Edits to a minibinder against an IS110-like transposase domain

The starting design is a helical minibinder of 69 residues, modelled with its second helix lying across the strands of its target, an IS110-like transposase N-terminal domain-containing protein from Acidobacteriota. All structures and binding effects described here come from computation, not from experiment.

Target sequence: MKFYCGIDLSARDCHVCVIDQQLKIVVQQKLRNELPRICQLLSPYKANLKIVVESTFNWYWLIDGLQAEGFADYSV

Starting binder sequence: QIIEMIREAASQNSPLALAMFLLAADFEESSSEEEVRELIRRVLDVLRRNGIISESTVRRLEREVDEQQ

Modelled complex:
């Protein structure tokens, strides 16, 4: 089952939303910009998750972290 | 056309809209034009109900969806 994640990345926090293929929101949370918590939140969906990140700030730490944790399908 | 409609909705800087954009783009690759049109109507409804886009924006985009070839 495929999932889709949008992340709005700000300087100190991010807003994360995950939906399924039926347009149902399965995650909607605001998190501090702390990689372990973000990865923990997304880990249940990792096998079939597409991620898009929108940011006007440095986003490399997030992309590098997602890659290191085995998330395969992400863009900015 | 369809992608542009979703991109306009996503310009509201909403993680929900971003996720919907990504889903719709993925769906478009493997679906008929009518199936994509129906998905877009549902996406717009979800975005409206969640306060991401205005009623006037929804009506404009739905009109554009209905006028597709």

Along helix 2, binder P15, L16, L18, A19, M20, L22 and L23 meet a largely nonpolar surface that includes target Y4, C5, V16, C17, I19 and V52. Binder D26 pairs with target K2 and K50, while helix 3 rests against a loop at target L23. Each variant is made from, and compared with, the best design so far, called the reference. All edits are in the binder.

Variant 1 combines P15V and A19L in helix 2, where the proline contacts target D8, H15, V16 and C17 and the alanine contacts target C5 and I19. The edits leave a far weaker predicted binder. No reliable pose emerges, so new contacts cannot be assigned. Leucine may be too large for the space alanine fills, or the proline's compact ring may be missed.

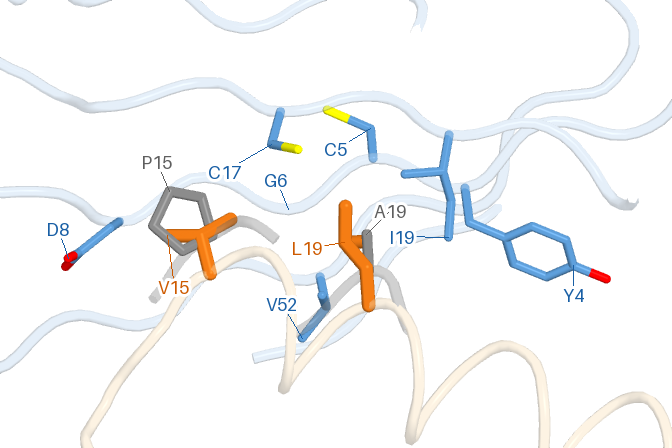
A19L and P15V near target C5, D8, C17 and I19, with old side chains gray, new ones orange and target residues blue. The close-ups each come from a single predicted structure, whose polar contacts are dashed; the description keeps to bonds found in a majority of the models.

Variant 2 carries N13H and L16R. The loop asparagine only grazes target D8 and E54, and the leucine lies against target C17 and I25. The result is likely on par with the reference. Binder H13 hydrogen-bonds to target D8, and R16 keeps the leucine's partners, probably through its aliphatic stem. Binder A19 also reaches target Y4, but binder L39 and V46 lose target L23, so gains and losses may cancel.

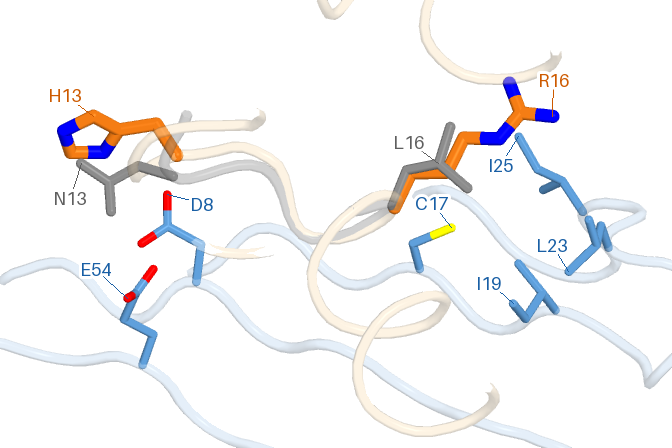
L16R and N13H with target D8, C17, I25 and E54.

Variant 3 introduces A19Y and M20V, replacing the alanine over target C5 and I19 and the methionine against target I19 and L23. Owing to these edits, the modelled complex weakens sharply and has no dependable pose. A second large residue at binder position 19 suggests little room there, although valine, which favors helices less than methionine, could contribute.

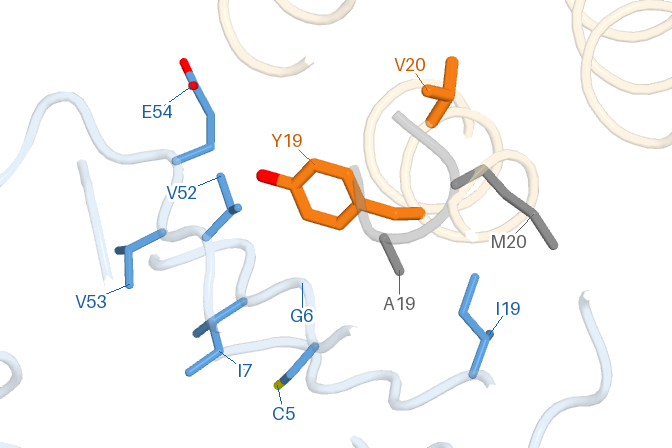
A19Y and M20V with target C5, G6, I19 and V52.

Variant 4 makes M20Q, L22M and D26F. The methionine touches target I19 and L23, the leucine touches target Y4, K50, I51 and V52, and the aspartate salt-bridges to target K2 and K50 and hydrogen-bonds to Y4. Predicted binding comes out far weaker than for the reference, with the binder's placement uncertain. Phenylalanine cannot pair with lysines and glutamine brings polarity to a greasy patch, but the three effects cannot be separated.

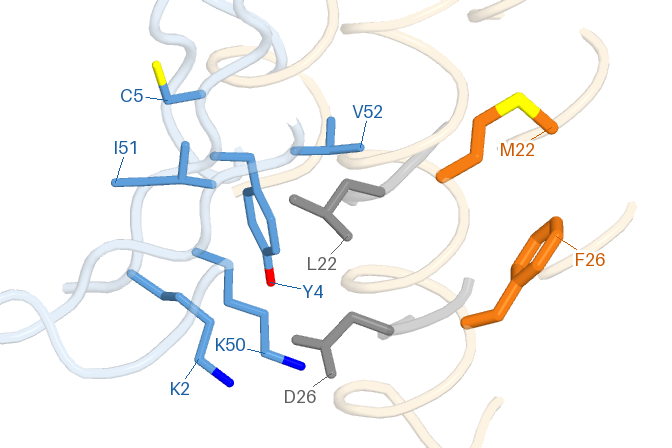
D26F and L22M, laid onto the earlier design's pose, with target K2, Y4, K50 and V52.

Variant 5 pairs L22W, at the leucine covering target Y4, K50, I51 and V52, with V43I, at a helix 3 valine touching target L23. The pair is predicted to weaken binding. Binder W22 keeps target Y4 and V52 and reaches S75 but loses K50 and I51, while I43 retains the valine's partner. Binder P15 and A19 gain target G6 and Y4, respectively, hinting that the bulky indole shifts the helix.

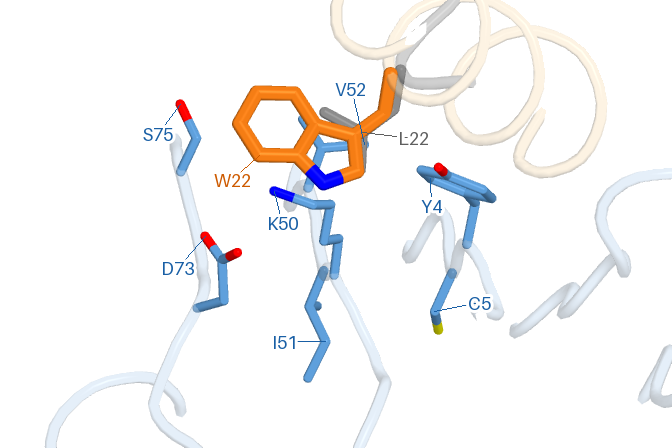
L22W with target Y4, K50, I51, V52 and S75.

Variant 6 joins L22W to D26Y, altering the same leucine and the aspartate that bridges target K2 and K50. The edits leave a much weaker binder in the prediction. Binder W22 touches target Y4, K50, V52 and S75. Binder Y26 hydrogen-bonds to target K2 and lies against Y4 and K50, but both salt bridges and the hydrogen bond to Y4 disappear. The steeper decline than in variant 5 suggests that aromatic packing is a poor substitute for the carboxylate.

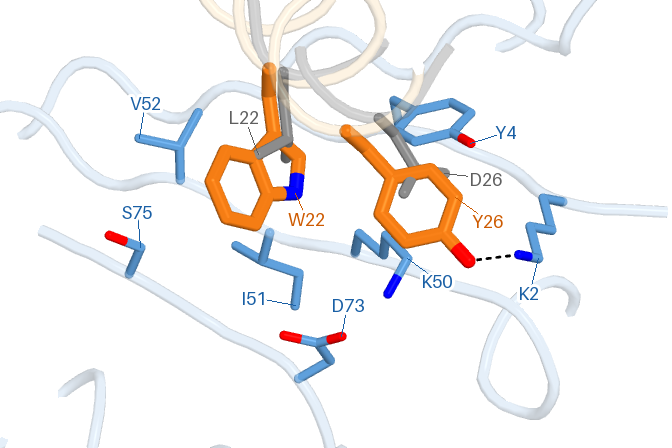
L22W and D26Y with target K2, Y4, K50, V52 and S75.

Variant 7 combines L22W with V43L, again replacing the leucine over target V52 and the valine beside target L23. This is likely a poorer binder than the reference. The tryptophan sits on target Y4, K50, V52 and S75, and binder L43 only brushes target L23. Binder P15 and A19 gain the same partners as in variant 5. Tryptophan is common to variants 5 to 7 and is therefore the main suspect, though it is never tested alone.

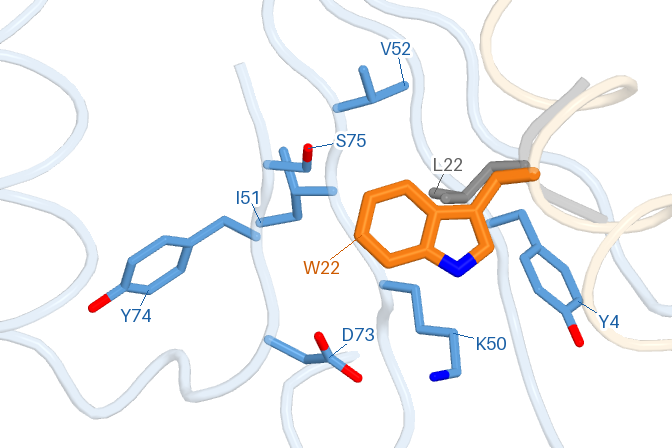
L22W with target Y4, K50, V52, D73 and S75.

Variant 8 carries L18T, L39F and R42K. Binder L18 contacts target E54 and binder L39 contacts target L23, which R42 barely reaches. Owing to these edits, the complex is expected to weaken. Binder T18 touches target G6, V52 and E54, and the helix 3 contacts change little. Binder P15 gains target G6, while binder D26 no longer packs against target K50. The contacts give no clear explanation, but threonine is more polar than leucine and less suited to a helix.

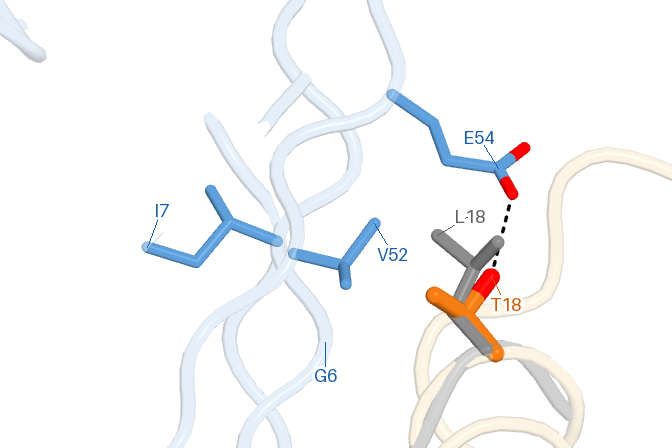
L18T with target G6, I7, V52 and E54.

Variant 9 introduces Q12P, at a loop residue with no lasting target contact, and D26E, at the aspartate bonded to target K2, K50 and Y4. Computed binding comes out stronger than for the reference. Binder E26 preserves both salt bridges and the hydrogen bond, P12 lightly touches target D8 and E54, and binder R42 settles against target L23. Proline may stiffen the loop, and glutamate offers the same charge with longer reach. Both edits are carried into the new reference.

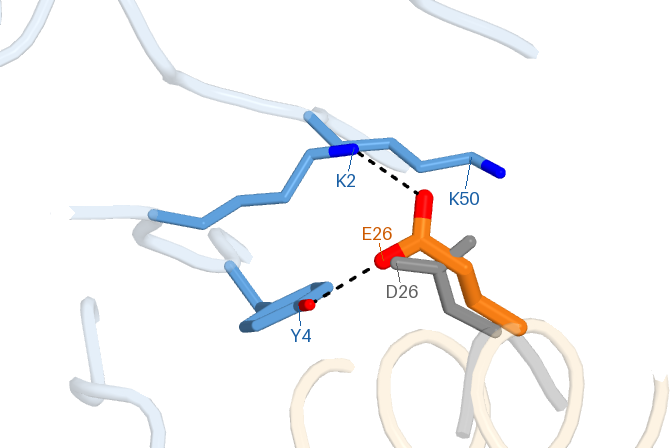
D26E with target K2, Y4 and K50.

Variant 10 makes P15H and M20V. In this reference the proline contacts target G6, H15, V16 and C17, and the methionine contacts target I19 and L23. The edits are predicted to weaken binding to the target. Binder H15 keeps all the proline's partners except target G6, which binder L18 picks up. Binder V20 reaches only target I19, and binder L39, R42 and V43 all lose target L23. The histidine or the branched valine may tilt helix 3 away from that loop.

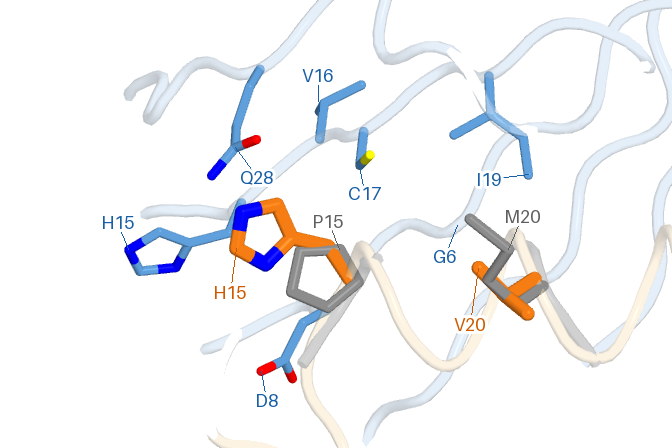
P15H and M20V with target G6, H15, V16, C17 and I19.

Variant 11 couples P15H with L16W, changing the neighboring residues that share target C17, the leucine also touching target I25. The edits leave a far weaker predicted binder with no trustworthy pose. Two adjacent aromatic rings may crowd the start of helix 2.

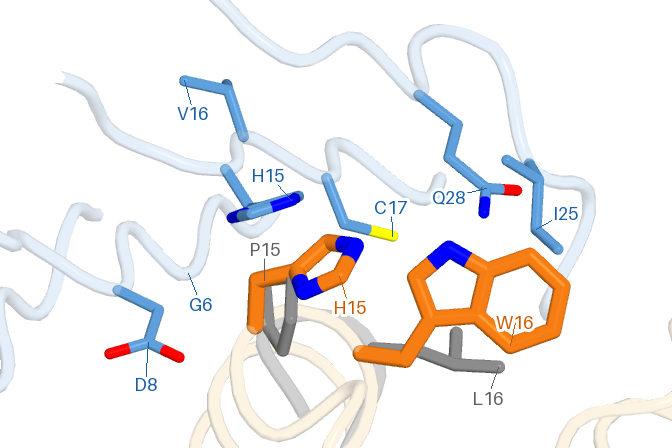
P15H and L16W with target H15, V16, C17 and I25.

Variant 12 carries P15L, L18F and E26Q, affecting the proline on target H15 to C17, the leucine by target E54 and the glutamate between target K2 and K50. It is likely a much poorer binder than the reference, and its position on the target is unresolved. Added bulk at one end of the helix and lost charge at the other are both plausible causes.

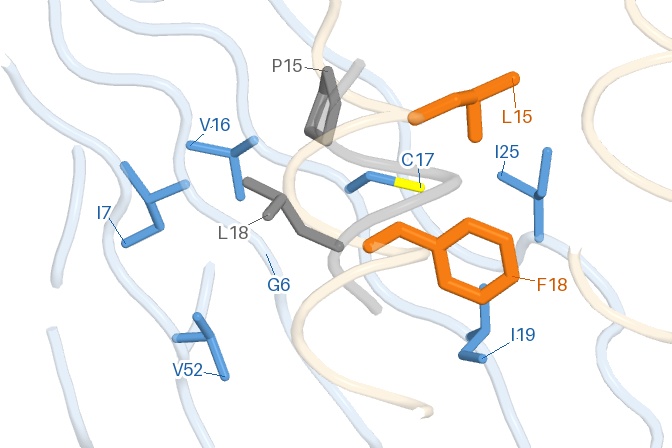
L18F and P15L with target G6, V16, C17 and V52.

Variant 13 combines P15Y and L18D, replacing the proline on target G6 and H15 to C17 and the leucine beside target E54. Owing to these edits, the modelled complex weakens greatly. Binder Y15 loses target G6 but adds D8 and a hydrogen bond to Q28. Binder D18 lies against target V52 and close to the negative charge of E54. Repulsion and the cost of shielding an acid from water probably outweigh the new bond, and the tyrosine may itself fit badly.

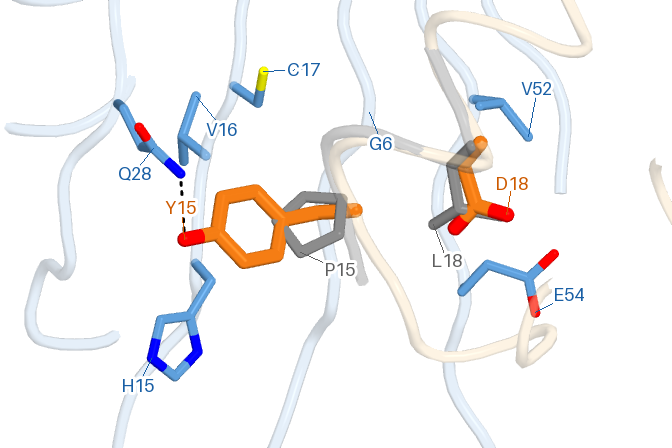
P15Y and L18D with target H15, C17, Q28, V52 and E54.

Variant 14 pairs P15Y, at the same proline, with M20F, at the methionine on target I19 and L23. Predicted binding comes out far weaker than for the reference, and no convincing pose is found. Rigid rings may fit poorly where a compact proline and a flexible methionine sit.

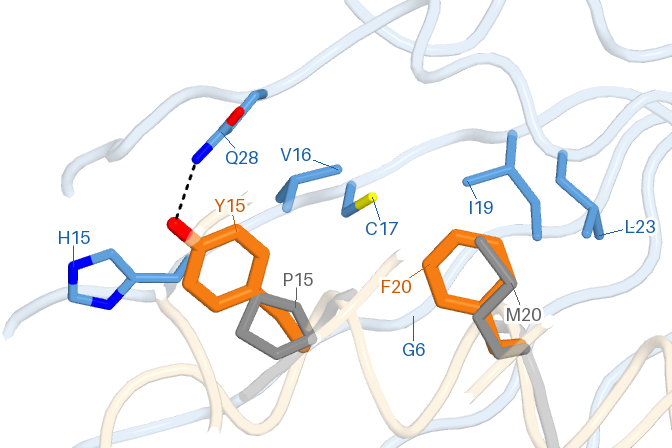
P15Y and M20F with target H15, C17, I19 and L23.

Variant 15 introduces A25Q in helix 2 and I40V in helix 3, where neither old residue touches the target consistently. The pair is predicted to strengthen binding. Neither new residue makes a steady contact, so the interface does not explain the gain; an effect on the binder's own packing is possible. Both edits enter the reference.

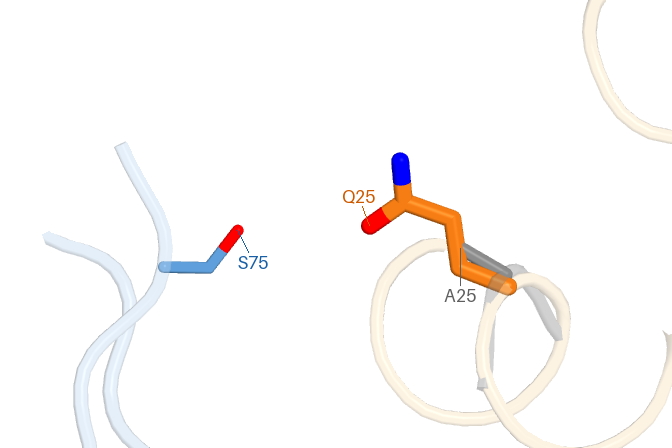
A25Q with target S75.

Variant 16 makes N13G, L22G and E29R. The asparagine skims target D8 and E54, the leucine covers target Y4, K50, I51 and V52, and the glutamate has no steady partner on the target. The edits leave a stronger predicted binder. Binder G13 and G22 touch the target only lightly, and R29 makes no lasting contact. Binder L18 gains target V52, while binder E26 loses its salt bridge to target K50. Removing the leucine may let the helix settle differently, and glycine may ease the loop's turn, but neither effect is isolated. All three edits are kept.

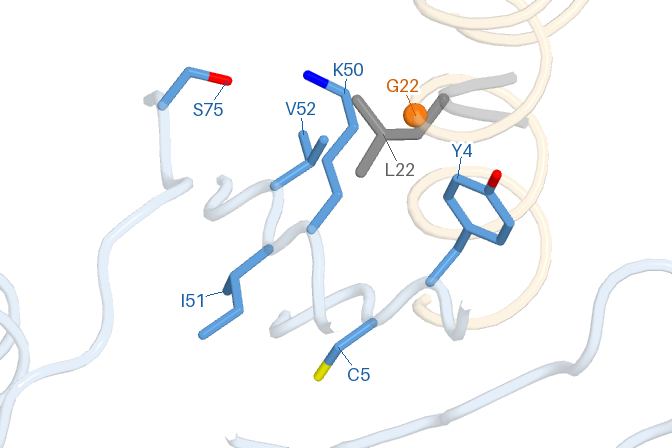
L22G with target Y4, K50, I51 and V52.

Variant 17 combines S11G, at a loop serine with no regular target contact, and M20A, at the methionine on target I19 and L23. The result is likely on par with the reference, which is retained. Binder A20 scarcely reaches target I19, and binder L23 loses target I19 and L23. The methionine's packing thus seems dispensable here, unless the glycine compensates.

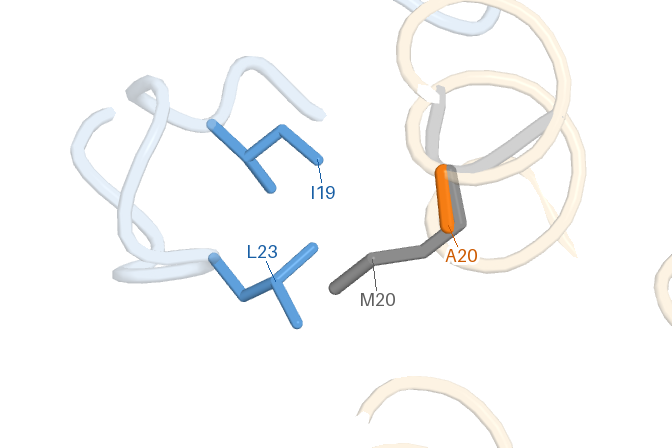
M20A with target I19 and L23.

Variant 18 carries P15L and G22V. The proline now rests on target H15, V16 and C17, and the glycine just meets target Y4, K50 and V52. Owing to these edits, the complex is expected to weaken sharply. Binder L15 adds target G6, I7 and D8, V22 presses on target K50 and V52, and binder E26 is no longer near the like charge of target D73. However, binder A19 loses target C5, suggesting that larger side chains on either side lift the middle of the helix.

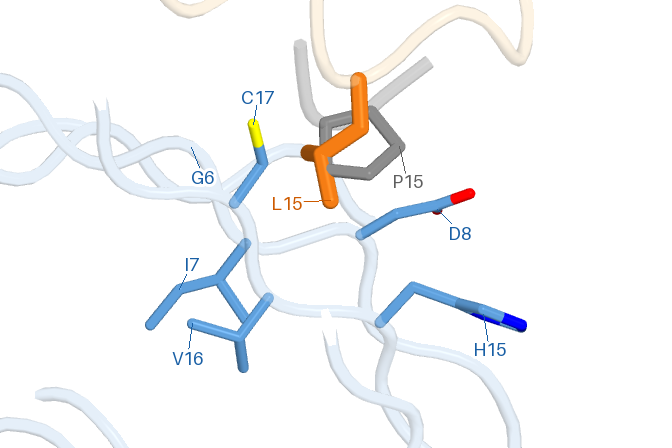
P15L with target G6, I7, D8, H15, V16 and C17.

The best design overall is variant 16, which carries Q12P, N13G, L22G, A25Q, D26E, E29R and I40V. It is predicted to bind far better than the starting design, and its interface is modelled with confidence. In this final model binder Q25 hydrogen-bonds to target K50, a contact not seen when the edit was introduced.

Final binder sequence: QIIEMIREAASPGSPLALAMFGLAQEFERSSSEEEVRELVRRVLDVLRRNGIISESTVRRLEREVDEQQ

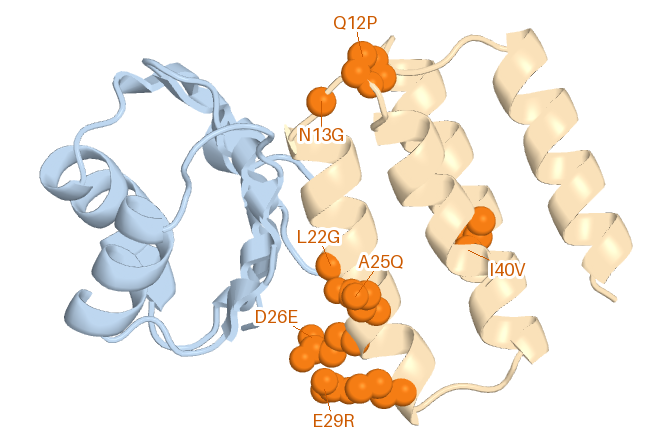
The whole final complex, with the target pale blue, the binder pale orange and side chains that differ from the start as orange spheres.

The predictions favor a close-fitting helix 2 with compact residues facing the target's strands: proline at binder position 15 against target H15 to C17, and alanine at 19 against target C5 and I19. Every variant replacing either fares worse, though always with other edits present. Leucine is favored at binder position 18, over target V52 and E54, and binder L23 stays against target Y4, I19, Q21 and L23. Binder R42 and V46 cover target L23 from helix 3. Binder positions 16 and 20 pack with leucine and methionine but appear to tolerate arginine and alanine, respectively.

At the polar end, the predictions favor an acid at binder position 26, paired with target K2 and hydrogen-bonded to Y4 despite the nearby D73, with binder Q25 serving target K50. They also accommodate proline and glycine at binder loop positions 12 and 13 and glycine at 22. They disfavor bulk at binder positions 15, 19 and 22, an acid beside target E54, and loss of the charge at binder position 26, even when the replacement touches more of the target.